Fitting a nanobody to a Rhodococcus ferredoxin

How does one protein surface accommodate exposed leucines, polar histidines and a charged glutamate, all close together? Hydrocarbon side chains favor burial, while polar groups need compensation for the water they give up. That is the problem posed by this site on the ferredoxin subunit of a non-heme iron oxygenase from Rhodococcus. Our binder is a nanobody. All the structures and binding effects we discuss are computed, not measured.

Here is the target: MESTKARLCSFSDLKEGDVIKASSDPPIAAYLVNGEVFATSNICTHGNSELSDGYLDGDRIECGLHLAQFCIRTGAPGAPAAVPLATYNVEVIDGDVYVDLPAQPI

Here is the starting nanobody: EVQLVESGGGLVQAGESLRLSCAASGSVYRINAAGWYRQPPGKQREGVAAISYDGEPLYAESVKGRFAISKANAKNTVYLQMNSLRPEDTAVYYCKVLIDKERYWGQGTQVTVSS

Predicted structure:
């Protein structure tokens, strides 16, 4: 049940094909791809690196530490990465981006 | 202004070794990260190994224990030592490097492993 929503940013803060640091605590990156908004942890699972400083290649975000790639929709890692990235359910309400916050970030 | 030269590919028998090299030249202060990728015949390109700025490696499960990635910072060169090669390792291998926030790909080198 996703009854708790947290505002991350304005939809207008997002640019097509780009990623931003949308929250520092919890660390959340937000993406706009083909008109759809996605949200993941902003911390690479393979080291202390922010994904918002990485490279968005289509629907894959690439960390600059090991060039690890993750699907922004599912968090699925691409080899050689093996540990998935946490994702968040996203809603856009009246021009603002919201996520359902889990009780305990991992 | 950054140029990558890949070398070391070829035809080998199963069980043999090859060492791939990827030398970066031009406006290169330091390789911030690098990786090796491969595209098997008729398949999509897949990641094989990566190495961080501090030299920490990461490997695809299918090559762990057989392949070793390394870099020589003084030479701006990344290596992939491929041991115990198998026919399924047959692919075009590409290096990818991160320099000054820019990503560069090599042109690819063919590795063919016959049984």
């Amino acid at each position: 049940m996703e009854s708790t929503k947290a505002r991350l940013c304005s939809f207008s803060d997002l640019k097509e094909g780009d990623v931003i640091k949308a929250s520092s605590d919890p660390p959340i990156a937000a993406y706009l791809v083909n008109g759809e908004v996605f949200a993941t942890s902003n911390i690479c699972t393979h080291g202390n690196s922010e994904l918002s400083d990485g490279y968005l290649d289509g629907d894959r975000i690439e960390c600059g530490l090991h060039l690890a790639q993750f699907c922004i929709r599912t968090g699925a890692p691409g080899a050689p990465a093996a540990v998935p990235l946490a994702t968040y359910n996203v809603e856009v309400i009246d021009g603002d981006v919201y996520v359902d916050l889990p009780a305990q970030p991992i | 202004e950054v140029q990558l030269v890949e070398s070391g590919g070829g035809l080998v028998q199963a069980g043999e070794s090859l060492r791939l090299s990827c030398a970066a030249s031009g406006s290169v202060y330091r390789i911030n990260a690098a990786g090796w990728y491969r595209q098997p015949p008729g398949k999509q390109r897949e990641g094989v190994a990566a190495i961080s700025y501090d030299g920490e490696p990461l490997y695809a499960e299918s090559v762990k224990g057989r392949f070793a990635i390394s870099k020589a910072n003084a030479k701006n060169t990344v290596y992939l030592q491929m041991n115990s090669l198998r026919p399924e390792d047959t692919a075009v291998y590409y290096c990818k490097v991160l320099i000054d926030k820019e990503r560069y790909w090599g042109q690819g080198t063919q590795v063919t492993v016959s049984s």

We number each chain sequentially, without an antibody numbering scheme. The target presents Tyr55, Glu62, Leu67 and Gln69 on strands, and His46, Gly64, Leu65, His66 and Pro80 in loops.

At the start, the binder's CDR1 loop rests Ala33 against target Leu67. In CDR2, Ala50, Ser52, Glu56 and Leu58 gather around target His66, which is hydrogen bonded to the backbone of Glu56. Ser52 also meets target Leu65, and Leu58 reaches target His46 and Pro80. In CDR3, Lys96 and Arg103 form salt bridges with target Glu62, while Leu98 lies against target Gly64 and Leu67.

Each round edits the working design, meaning the best nanobody so far, and is judged against it. Edits carry forward only when they improve the prediction.

We begin with N32L in CDR1 and L58S in CDR2, and predicted binding is much weaker. Binder Asn32 only grazes target Gly64 and Leu65, whereas Leu58 spans target His46, His66 and Pro80. A small, polar serine probably cannot cover that surface, but the variant has no reliable placement, so we cannot inspect its contacts.

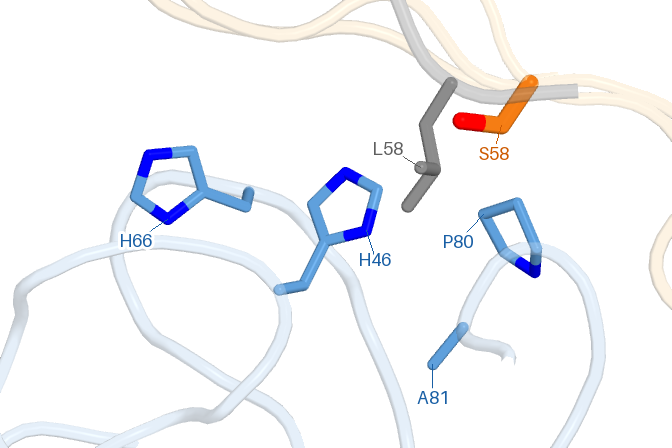
L58S is shown with the old side chain in gray, the new one in orange, and target His46, His66 and Pro80 in blue. The close-ups each come from a single predicted structure, whose polar contacts are dashed; a bond that most other predictions lack is treated as absent in the text.

Round two combines A34G and L58Y. The modelled interaction gets weaker. Binder position 34, in CDR1, stays at the fringe of target Leu67. Tyr58 keeps both target histidines and hydrogen bonds to the His46 backbone, but gives up Pro80. Backbone hydrogen bonds appear from binder Tyr53 to target Leu65 and from binder Lys101 to target Tyr55. These gains apparently fail to compensate, as binder Ser52 also leaves Leu65 and Glu56 loses its bond to His66.

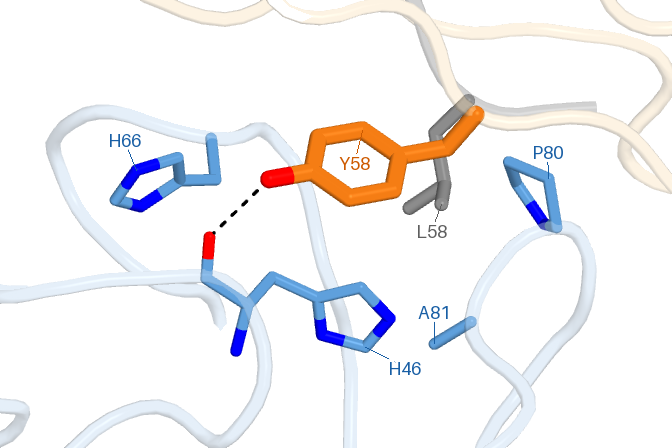
L58Y is shown beside target His46, His66 and Pro80.

With R30G and L58A in round three, the predicted effect is negative. Binder position 30, in CDR1, has no lasting contact either way. Ala58 still reaches target Pro80 but neither histidine, and the same Ser52 and Glu56 contacts disappear from the binder. Alanine seems too short to span the patch.

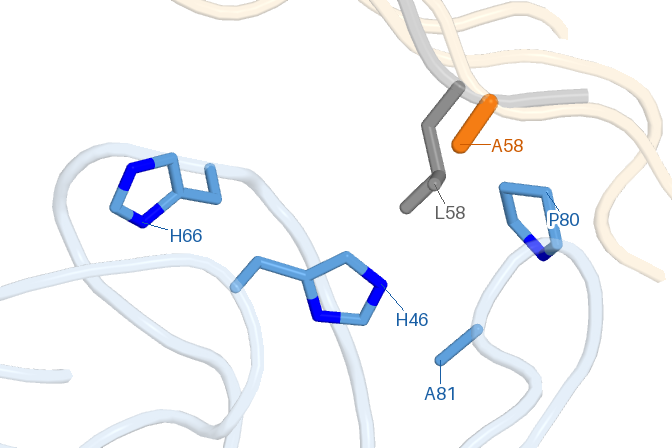
L58A appears with target His46, His66 and Pro80.

Round four brings A34L and S52G, and predicted binding is weaker. Despite its size, binder Leu34 hardly meets target Leu67. Gly52 keeps only a trace of serine's contact with target Leu65 and His66, although binder Asp54 gains a hydrogen bond to His66. Lost packing or a more flexible CDR2 could be responsible.

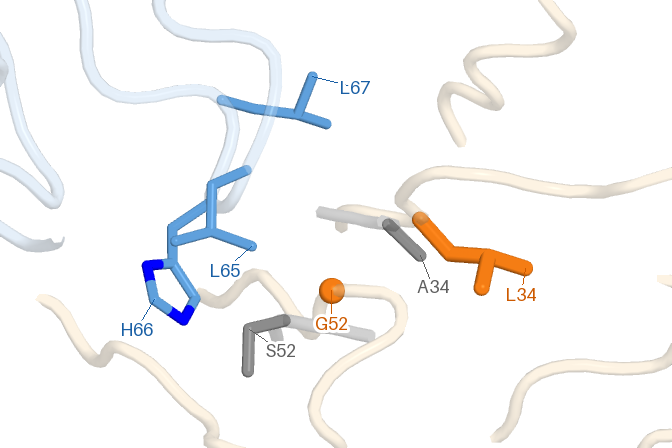
S52G and A34L are drawn with target Leu65, His66 and Leu67.

In round five, E56D and L58D make the modelled interaction much weaker. Both original binder residues lie against target His66, and the variant cannot be positioned with confidence. E56D conserves charge, but L58D puts a carboxylate where hydrocarbon meets the target's rings, so the cost of stripping away its water is a plausible cause.

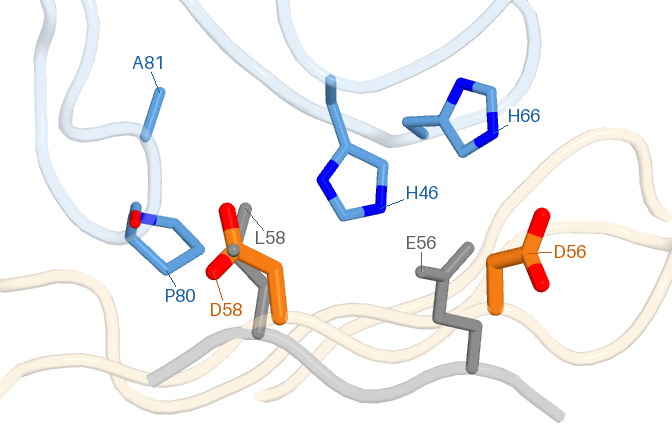
L58D and E56D are shown near target His46, His66 and Pro80.

Round six pairs S52L with L58I. The predicted effect is strongly negative, and no dependable complex emerges. Leucine may crowd the space that binder Ser52 occupies beside target Leu65 and His66. Isoleucine branches closer to the backbone than Leu58 and may fit the target histidines differently. We cannot separate these possibilities.

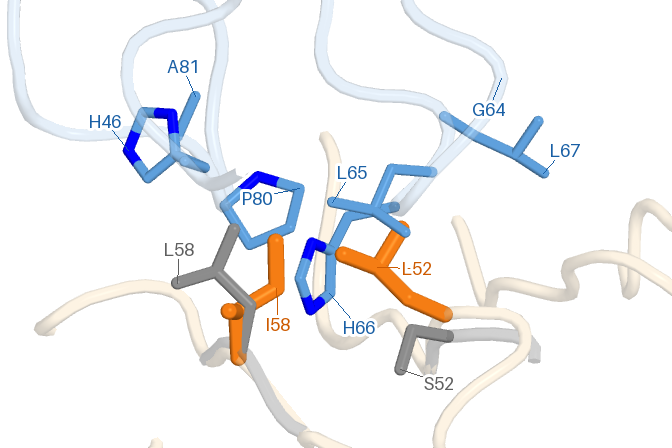
L58I and S52L are laid onto the earlier design's pose, beside target His46, Leu65, His66 and Pro80.

Round seven turns to CDR3 with K96L and L98D, and predicted binding is far weaker. Binder Lys96 normally pairs with target Glu62 and joins Leu98 against target Leu67. The edits remove a positive charge and add a negative one near an acidic residue. That looks unfavorable, though the new arrangement is too uncertain to read.

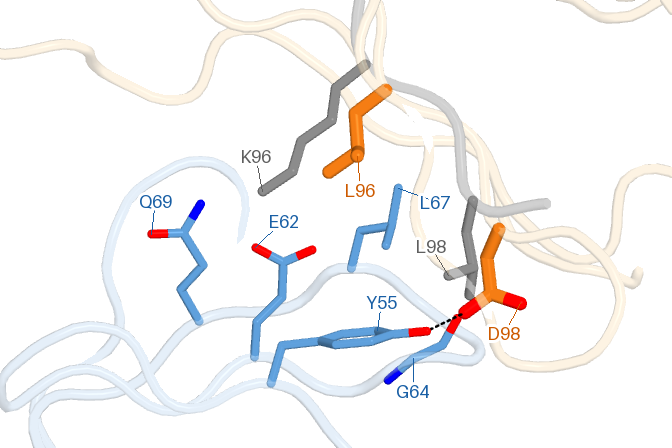
K96L and L98D appear with target Glu62, Gly64 and Leu67.

For K96V and R103K, in round eight, the modelled interaction gets much weaker, again without a trustworthy placement. Valine cannot replace the salt bridge from binder Lys96 to target Glu62. Lys103 retains a charge but lacks arginine's flat guanidinium group, which may suit the neighboring target Tyr55.

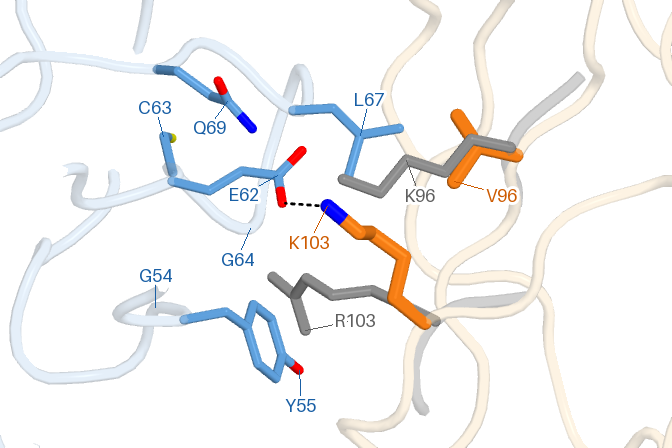
R103K and K96V are drawn with target Tyr55, Glu62 and Leu67.

Round nine makes I51S in CDR2 and L98H in CDR3. The predicted effect is negative. Binder position 51 remains peripheral. His98 keeps target Gly64 and Leu67, adds Tyr55 and hydrogen bonds to the Gly64 backbone. Binder Lys101 gains a backbone hydrogen bond to target Tyr55, and Arg103 a salt bridge to target Asp57. However, binder Ala33 leaves Leu67, Ser52 leaves Leu65, and Glu56 loses its bond to His66. The gains in CDR3 seem to come at the other loops' expense.

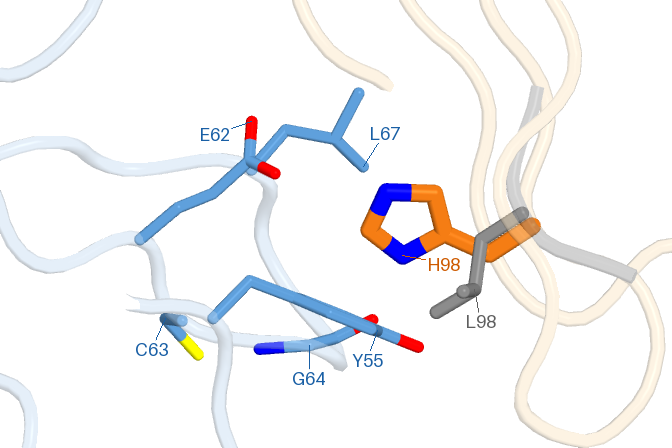
L98H is shown among target Tyr55, Gly64 and Leu67.

Round ten combines G35V and E102Q, and predicted binding is stronger. In CDR1, Gly35 scarcely reaches target Leu67, whereas valine settles against it, and binder Lys96 gives up its own contact with that leucine. Position 102, in CDR3, has no persistent contact before or after. Added hydrophobic packing is the likelier explanation, although removing a negative charge could also help. Both edits enter the working design.

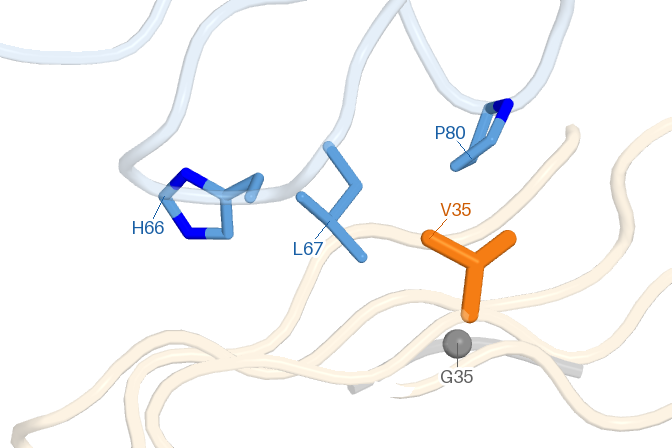
G35V appears beside target His66, Leu67 and Pro80.

In round eleven, E56A and L58F have a strongly negative predicted effect. The nanobody shifts on the target. Binder Phe58 retains target His46 and Pro80 but loses His66, as do Ala50 and the new Ala56. Alanine still has the backbone atoms that Glu56 uses for its hydrogen bond, so that loss probably reflects a displaced loop.

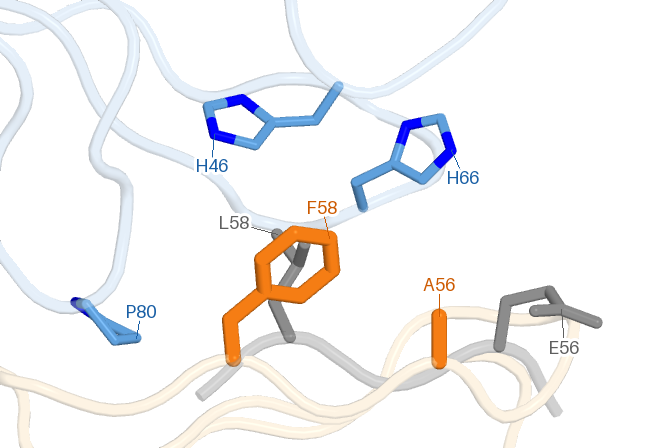
L58F and E56A are drawn with target His46, His66 and Pro80.

Round twelve edits two CDR2 neighbors, A50I and I51L, and the modelled interaction gets far weaker. Binder Ile50 meets target Ala68 and Pro80 in place of His66, and position 51 loses its faint contacts. Binder Leu58 also leaves His66, the Glu56 hydrogen bond goes, and Ser52 parts from target Leu65. Extra bulk at position 50 may pry the loop away.

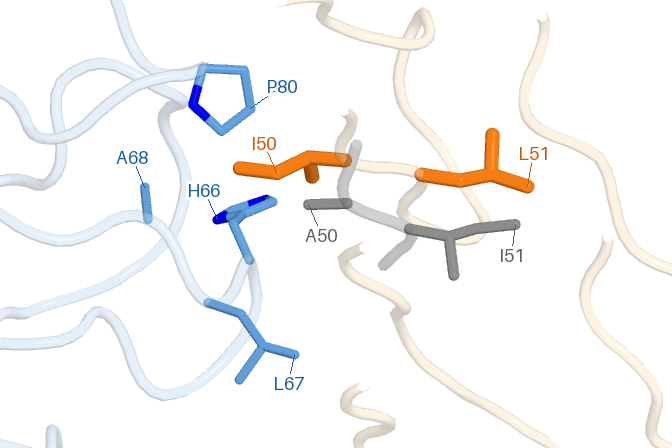
A50I and I51L are shown with target His66, Ala68 and Pro80.

Y53L and L58R follow in round thirteen, with weaker predicted binding. Binder position 53 loses its light touch on target Leu65. Arg58 lies against target His46 and Pro80 and hydrogen bonds to His46 and the His66 backbone, while binder Arg103 gains target Leu67. But binder Ala50 moves from His66 to Pro80, Ser52 leaves Leu65, and the Glu56 bond disappears. New hydrogen bonds again seem a poor exchange for the original fit.

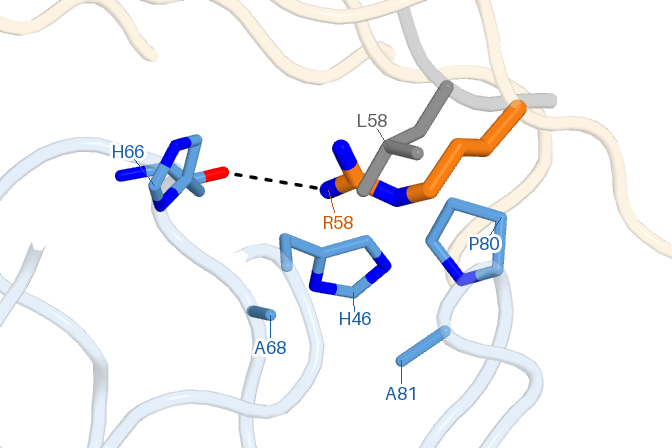
L58R appears among target His46, His66 and Pro80.

Round fourteen applies V35G and L98I. Predicted binding is much weaker. Restoring glycine largely removes position 35 from target Leu67, while binder Ile98 still contacts it. Target His66 loses both its contact with binder Ala50 and its bond to Glu56. This fits a useful role for Val35, but the altered branching at position 98 may share the blame.

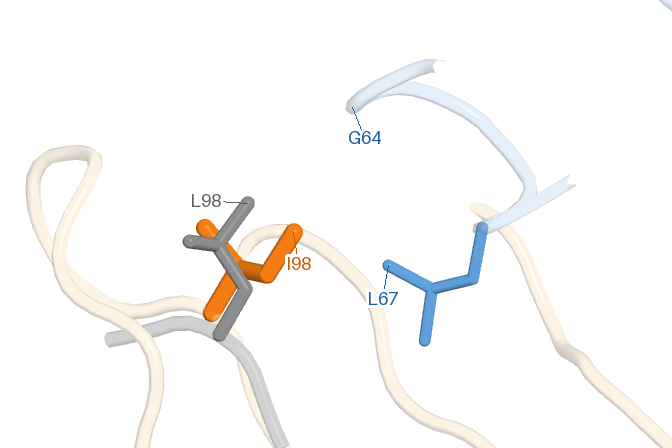
L98I is drawn beside target Gly64 and Leu67.

With A50G and G55D in round fifteen, the modelled interaction gets stronger. Binder Ala50 rests against target His66, whereas Gly50 only brushes His66 and Pro80, and binder Val35 now reaches Pro80. Binder position 55, also in CDR2, makes no stable contact in either form. Removing a methyl group may let the surfaces settle together, though the contacts do not tell us what Asp55 contributes. We carry both edits forward.

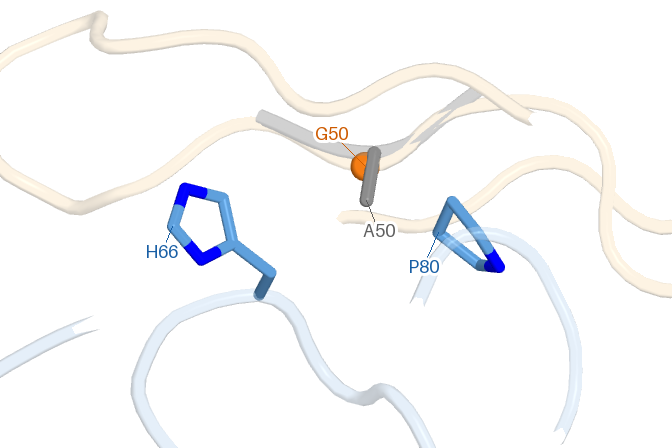
A50G is shown with target His66 and Pro80.

Round sixteen introduces Y59F and R103Y, and the predicted effect is strongly negative, leaving the binding geometry unresolved. Binder Tyr59, in CDR2, only skims target Pro80, but Arg103 lies against target Tyr55 and pairs with Glu62. A neutral tyrosine cannot keep that salt bridge, which may explain the loss.

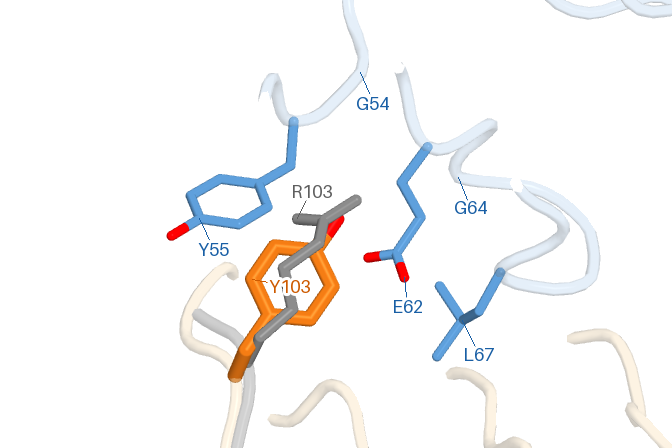
R103Y appears with target Tyr55, Glu62 and Leu67.

In round seventeen, A33F and Y53W make predicted binding far weaker. Binder Ala33 already meets target Leu67 with just a methyl group, and Tyr53 sits at the edge of target Leu65. Larger side chains may not fit, though we have no reliable complex in which to check.

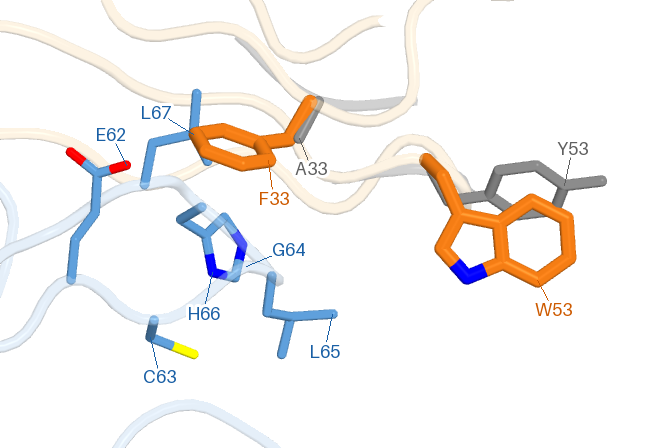
A33F and Y53W are laid onto the earlier design's pose, near target Leu65, His66 and Leu67.

Round eighteen combines A34I and Y59W. The modelled interaction gets much weaker, and the variant finds no convincing position. Binder Ala34 has only glancing contact with target His66 and Leu67, as Tyr59 does with target Pro80, so the contacts do not explain this result.

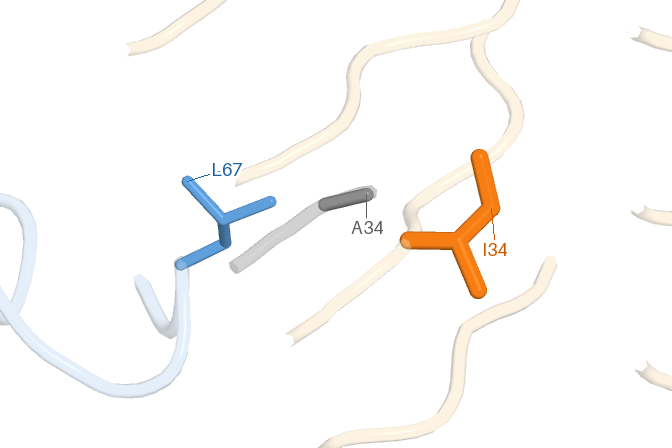
A34I is drawn beside target Leu67.

The best design overall is therefore the one from round fifteen, carrying G35V, A50G, G55D and E102Q. Its predicted binding is much stronger than that of the starting nanobody, and its interface is modelled with moderate confidence.

Here is its sequence: EVQLVESGGGLVQAGESLRLSCAASGSVYRINAAVWYRQPPGKQREGVAGISYDDEPLYAESVKGRFAISKANAKNTVYLQMNSLRPEDTAVYYCKVLIDKQRYWGQGTQVTVSS

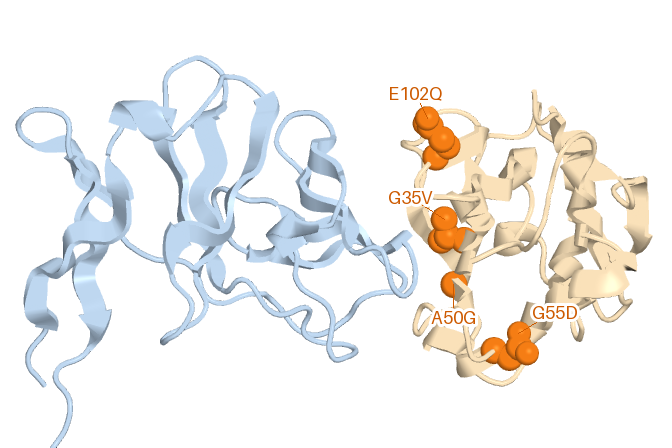
The whole final complex is shown with the target in pale blue, the binder in pale orange, and side chains that differ from the start as orange spheres.

So what does this target want? Around target Leu67, the predictions favor compact hydrocarbon side chains from the binder: alanine at 33, leucine at 98, and valine at 35, which also reaches target Pro80. At target Glu62 they favor positive charge from binder Lys96 and Arg103, with the arginine also lying against target Tyr55.

Around target His66, they favor a closely fitted CDR2, with glycine at 50, a small serine at 52, a backbone hydrogen bond from Glu56, and Leu58 spanning target His46, His66 and Pro80. Every variant that replaces Leu58 has weaker predicted binding, whether the replacement is small, branched, aromatic or charged.

Because the edits come in pairs, these individual preferences remain inferences. Taken together, the predictions argue against adding bulk at binder positions 33, 34, 50 and 52, against removing the charges that face target Glu62, and against accepting new hydrogen bonds at the cost of the fit around target His66.